# Substitutions in a nanobody against a peptidase S8 pro-domain

The surface covered by this nanobody is mostly helical. One helix offers leucine and tyrosine among charged side chains, another offers glutamines, and loops add aspartate, proline and phenylalanine. It belongs to a peptidase S8 pro-domain-containing protein from Bursaphelenchus.

Target sequence: MADQVTLKLKEADDNKAKEVAELYGFEVKGESFMESHYFLHYSNPSLTVEQKQTQLEQLNSDPFVHWAKSTSPKSV

Starting nanobody: QVQLVESGGGLVQAGDSLRLSCAASGRTSGSYVMGWFRQALGKEREFVAVINLIVGGAYYTDSVKGRFTISRDNAKNTVYLQMNSLKPEDTAVYYCARERRGTDGPRTTPEAYGYWGQGTQVTVSS

Predicted starting complex, target first:
Amino acid sequence: MADQVTLKLKEADDNKAKEVAELYGFEVKGESFMESHYFLHYSNPSLTVEQKQTQLEQLNSDPFVHWAKSTSPKSV
Amino acid sequence: QVQLVESGGGLVQAGDSLRLSCAASGRTSGSYVMGWFRQALGKEREFVAVINLIVGGAYYTDSVKGRFTISRDNAKNTVYLQMNSLKPEDTAVYYCARERRGTDGPRTTPEAYGYWGQGTQVTVSS
């Protein structure tokens, strides 16, 4: 499982992006690269594949999230 | 119906530590965020910390970051707030809260929460 995720919020809000990311176990990396779009990393480098998948699924269920996707083309 | 009971408050000196506990009981469904708010005399209830019970992620207000740690023990249905390096400005009634089902508001606002404990007093003397 890749360590990077791309997040799109339903509305642009940098503070909301930080709140949502951290609450679901991610960290925002850098600034928004496009309106409402953010790069995230998993905060815990020791997560199992199943734990990473669970965190991504939970992030996608958040009412402020439009979508979130793994950004690595190679995963097991 | 969910019931939340806080404990662990008290009178301490600046620099001390306290751990608050919030025991949850009753029926819960569909809601995975719990948090701590506090209210000092004459002030509005303010956000302190929140935790996602499923994934364990947490978010803090800036004034407590690095000093307070929220955690959970799902086997005991309990959320904790470890408060280190306490300051007189941390004096407040501390409330445990659980997110409303179907909320779409910021989790840093009281309106996102549908279940509240009755509070525990923390008093920090200099």

All structures were generated by a model, and effects on binding were predicted from those interfaces, not measured. Residues are numbered sequentially along each chain, not by an antibody scheme. Each variant was compared with the baseline, the best design up to that point.

## D104Y

The nanobody's D104, in CDR3, grazed target P63 and F64. With tyrosine there, the variant scored level with the baseline and was not kept. The ring rested against P63, apparently to little benefit.

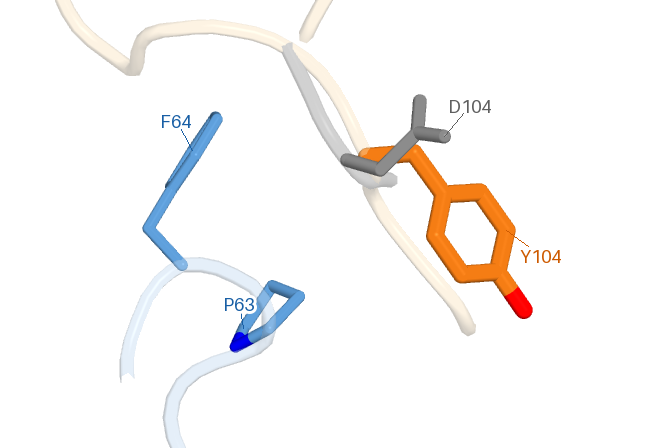
D104Y beside target P63 and F64, with the old side chain gray, the new one orange and target residues blue. These views use one predicted model apiece and draw its polar contacts as dashes; some don't hold up in repeat predictions, and the text doesn't count them.

## R107P

R107 in CDR3 lay against target L23, formed a salt bridge with D62, and hydrogen-bonded to Y24 and, through its backbone, to E19. Proline was predicted to diminish binding sharply. No reliable pose emerged, perhaps because proline offers neither arginine's reach nor its charge.

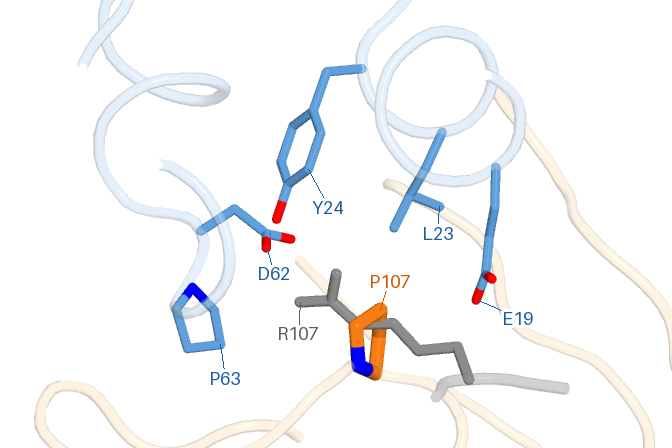
R107P with target E19, L23, Y24, D62 and P63.

## V55P

V55 in CDR2 nestled against target Y24, Q55 and Q58. The proline variant scored far below the baseline. The model could not place it with confidence; proline may have spoiled valine's close fit or distorted the loop.

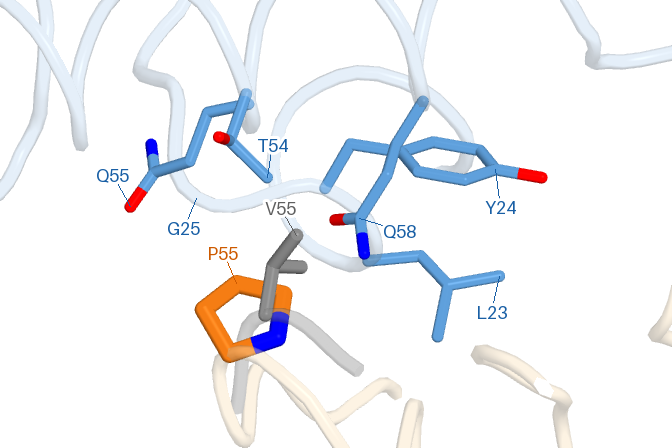
V55P with target L23, Y24, G25, T54, Q55 and Q58.

## Y32N

Y32 in CDR1 had no consistent contact with the target. Asparagine came out ahead in the prediction, and this variant became the baseline. N32 only brushed target Q58, while the nanobody's N52 gained packing against target Y24 and R107 lost its hydrogen bond to that tyrosine. The benefit may have been indirect, with a smaller side chain letting neighboring loops settle differently.

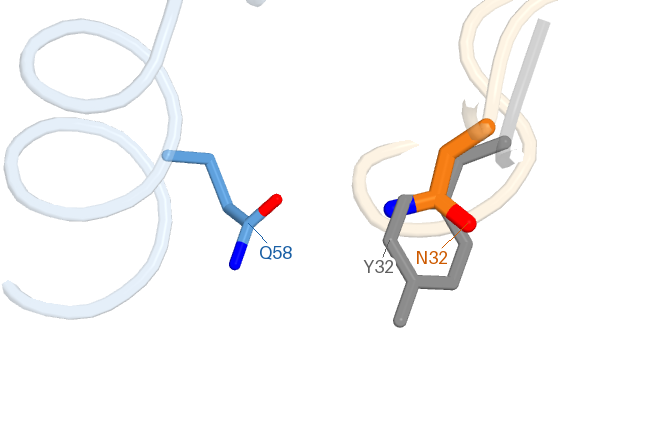
Y32N near target Q58.

## V55N

Asparagine, similar in size to valine but polar, replaced the V55 side chain that met target Y24, Q55 and Q58. The variant was predicted to bind much worse and had no dependable pose. The site probably favors a nonpolar surface.

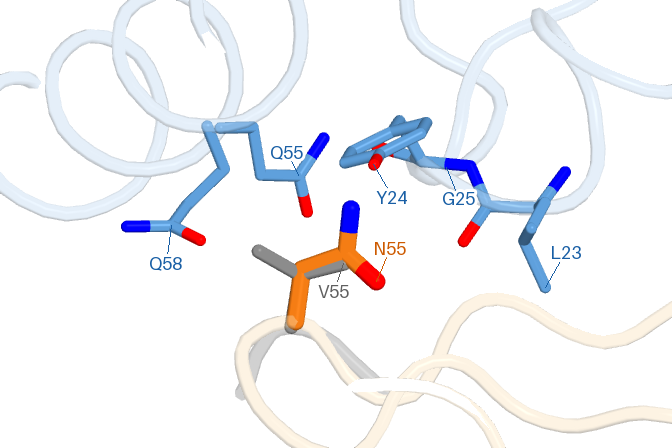
V55N laid onto the baseline's pose, with target L23, Y24, G25, Q55 and Q58.

## I54R

I54 in CDR2 leaned on target Q58. Arginine left predicted binding essentially unchanged and was not adopted. It also leaned on Q58, suggesting that its long carbon chain could stand in for isoleucine.

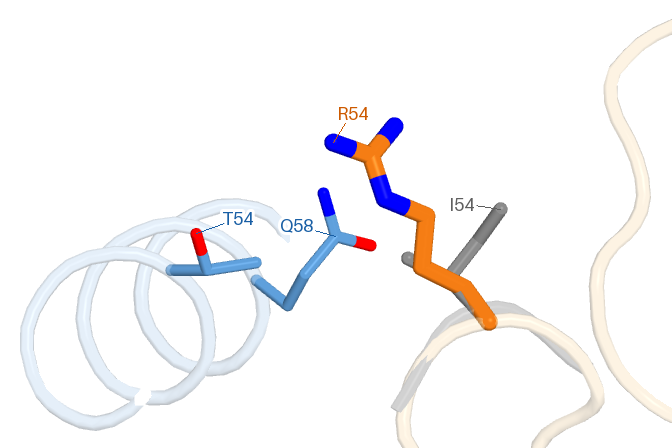
I54R near target T54 and Q58.

## V55E

Glutamate brought a negative charge to where V55 touched target Y24, Q55 and Q58. This variant fell far behind in the prediction, with no trustworthy pose. Partly burying a carboxylate without a positive partner would probably be costly.

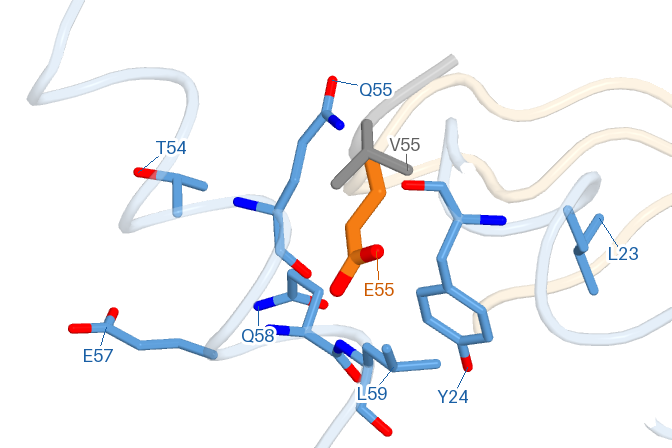
V55E laid onto the baseline's pose, with target L23, Y24, T54, Q55, E57, Q58 and L59.

## N52F

N52 in CDR2 sat against target L23 and Y24. Phenylalanine scored well below the baseline, by a large margin. The model found no convincing arrangement, so although an aromatic ring suits those neighbors chemically, there may have been no room for one.

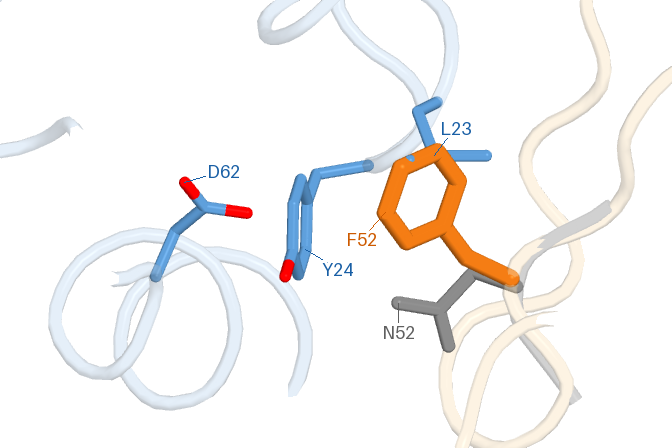
N52F laid onto the baseline's pose, with target L23, Y24 and D62.

## V50L

V50 in CDR2 packed against target L23. Leucine was predicted to bind about as well, so valine stayed. L50 only skimmed L23, and the nanobody's R107 lost its backbone hydrogen bond to target E19, evidently at little cost.

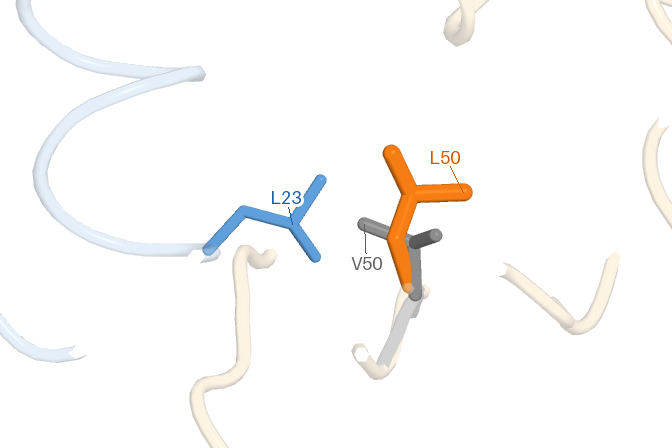
V50L beside target L23.

## V55Q

Glutamine, long and neutral, took the place of V55 against target Y24, Q55 and Q58. The substitution was predicted to diminish binding greatly.

The new side chain still touched target Y24 and Q55, and hydrogen-bonded to the latter and to the G25 backbone. The nanobody's N52 also gained a bond to the target L23 backbone. However, N52 lost its packing on Y24, I54 left Q58, and the backbone bond between nanobody A58 and target E22 disappeared. The new bonds seem to have come at the expense of CDR2's overall fit.

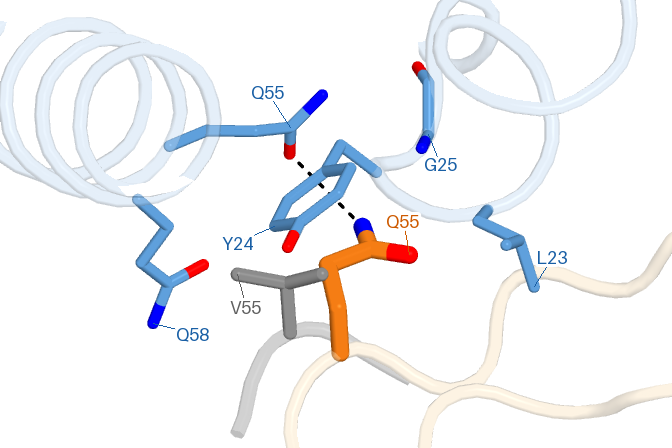
V55Q with target L23, Y24, G25, Q55 and Q58.

## V33I

V33 in CDR1 rested on target L23. Isoleucine tied with the baseline in the prediction and was not retained. It preserved that contact, while the nanobody's N52 lost its packing on target Y24. The extra carbon appeared tolerable but unproductive.

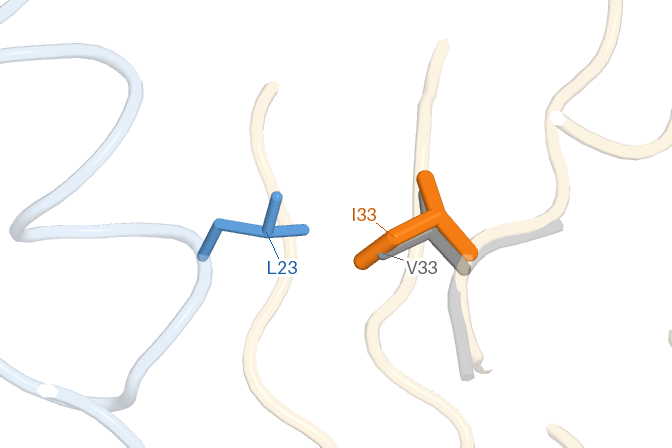
V33I beside target L23.

## G57E

G57 in CDR2 lightly touched target E22, L23 and G25. With glutamate, the variant was predicted to bind far worse, and its pose was uncertain. Crowding, repulsion from E22 or the loss of glycine's backbone freedom could each have contributed.

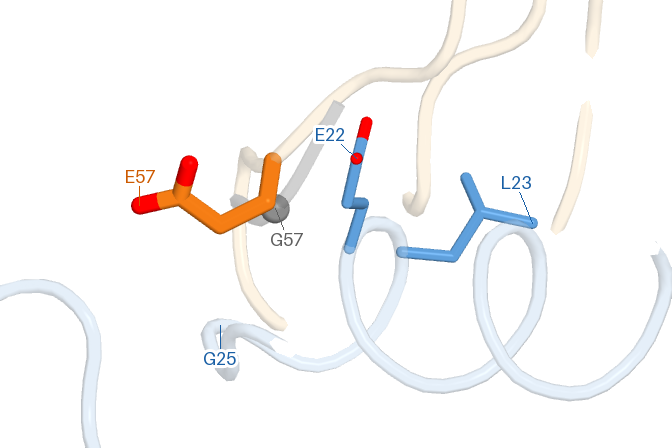
G57E with target E22, L23 and G25.

## V50H

Histidine replaced V50 and its nonpolar contact with target L23. The variant scored below the baseline. H50 packed against target E19 and L23 and hydrogen-bonded to E19, but the nanobody lost the N52 contact with Y24 and the R107 backbone bond to E19. Each loss had been tolerated separately, so their combination, or a polar ring beside L23, may have been responsible.

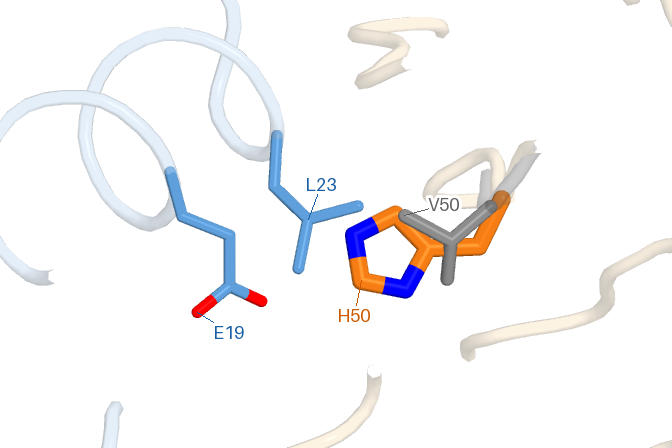
V50H with target E19 and L23.

## P106S

P106 in CDR3 made only glancing contact with target K16 and E19. Serine was predicted to boost binding and joined Y32N in the baseline. S106 hydrogen-bonded to E19, which probably helped: serine can donate a hydrogen bond to a carboxylate, whereas proline cannot.

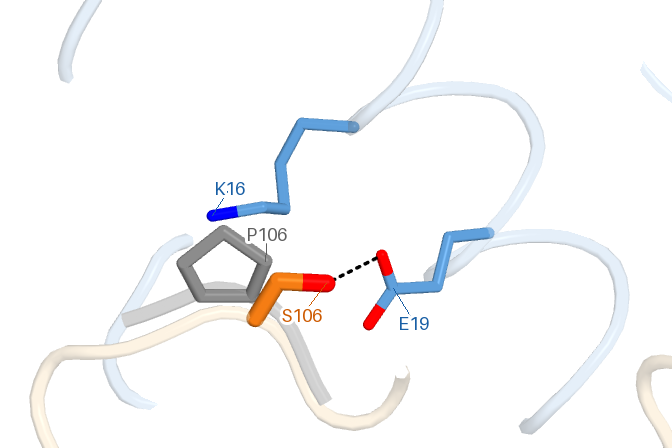
P106S near target K16 and E19.

## G105Y

G105 in CDR3 lay at the fringe of target F64. The tyrosine variant came out ahead in the prediction and became the new baseline. Y105 also just grazed F64, so the contacts did not explain the gain. Replacing glycine may have steadied the loop.

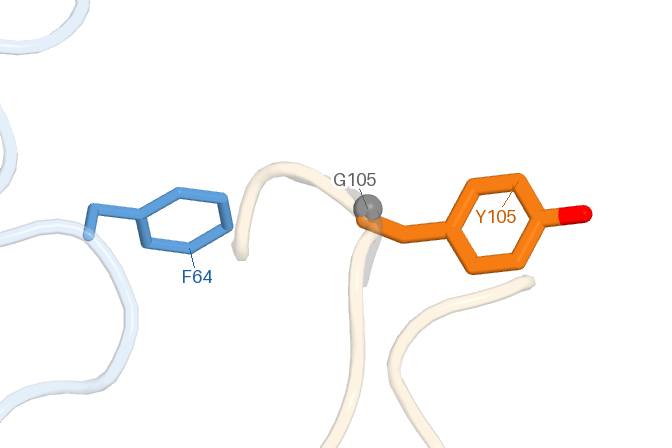
G105Y near target F64.

## R107V

In this baseline, R107 lay against target L23 and paired with D62. Valine scored far lower. It kept the L23 contact, and the nanobody's S106 gained a hydrogen bond to target K16, but the salt bridge vanished and nanobody V33 lost its packing on L23. Together with the proline result, this suggested that arginine's reach to D62 mattered.

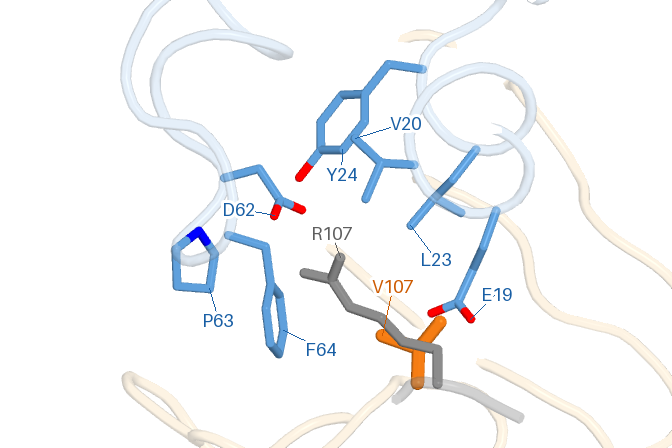
R107V with target E19, V20, L23, Y24, D62, P63 and F64.

## D104K

Lysine reversed the charge of D104, which now brushed only target F64. Predicted binding held steady, and aspartate stayed. K104 touched F64 just as lightly. As with tyrosine earlier, this peripheral position seemed indifferent to side-chain chemistry.

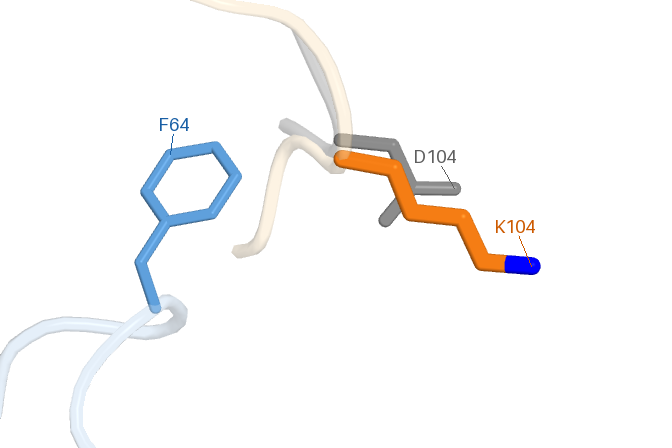
D104K near target F64.

## The resulting design

The best design carried Y32N, G105Y and P106S. It was predicted to bind far better than the starting nanobody, with a confidently modelled interface.

Final nanobody: QVQLVESGGGLVQAGDSLRLSCAASGRTSGSNVMGWFRQALGKEREFVAVINLIVGGAYYTDSVKGRFTISRDNAKNTVYLQMNSLKPEDTAVYYCARERRGTDYSRTTPEAYGYWGQGTQVTVSS

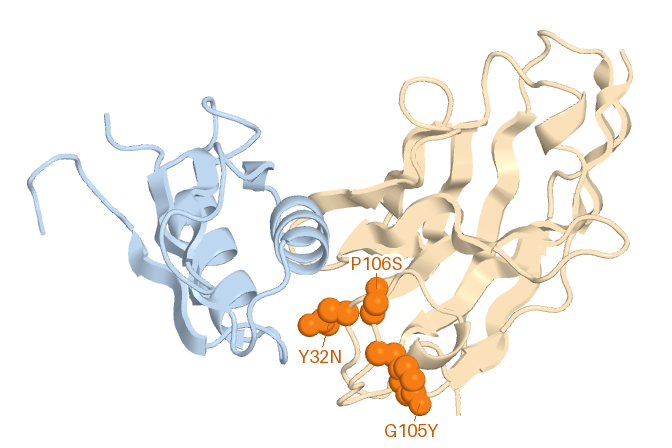
The final complex, with the target pale blue, the nanobody pale orange and the side chains that differ from the start as orange spheres.

## What the predictions favor on this target

The modelled interface centered on target L23, surrounded by the nanobody's V33, V50, N52 and R107. The predictions favored aliphatic side chains at 33 and 50, a compact residue at 52, and arginine at 107 to reach target D62. They strongly favored valine at 55, against target Y24, Q55 and Q58. Nanobody A58 and Y59 lined the helix around target E22 but were never varied, nor was K65, which sat near the like-charged target K18.

The predicted gains came from positions that had little or no target contact: serine at 106 as a hydrogen-bond donor to target E19, and, for less clear reasons, asparagine at 32 and tyrosine at 105. Nanobody positions 54 and 104 tolerated the alternatives tried.

The predictions argued against proline or polar side chains at 55, bulky phenylalanine at 52, histidine at 50, glutamate in place of G57, and giving up R107. New hydrogen bonds were not enough when the surrounding fit was lost.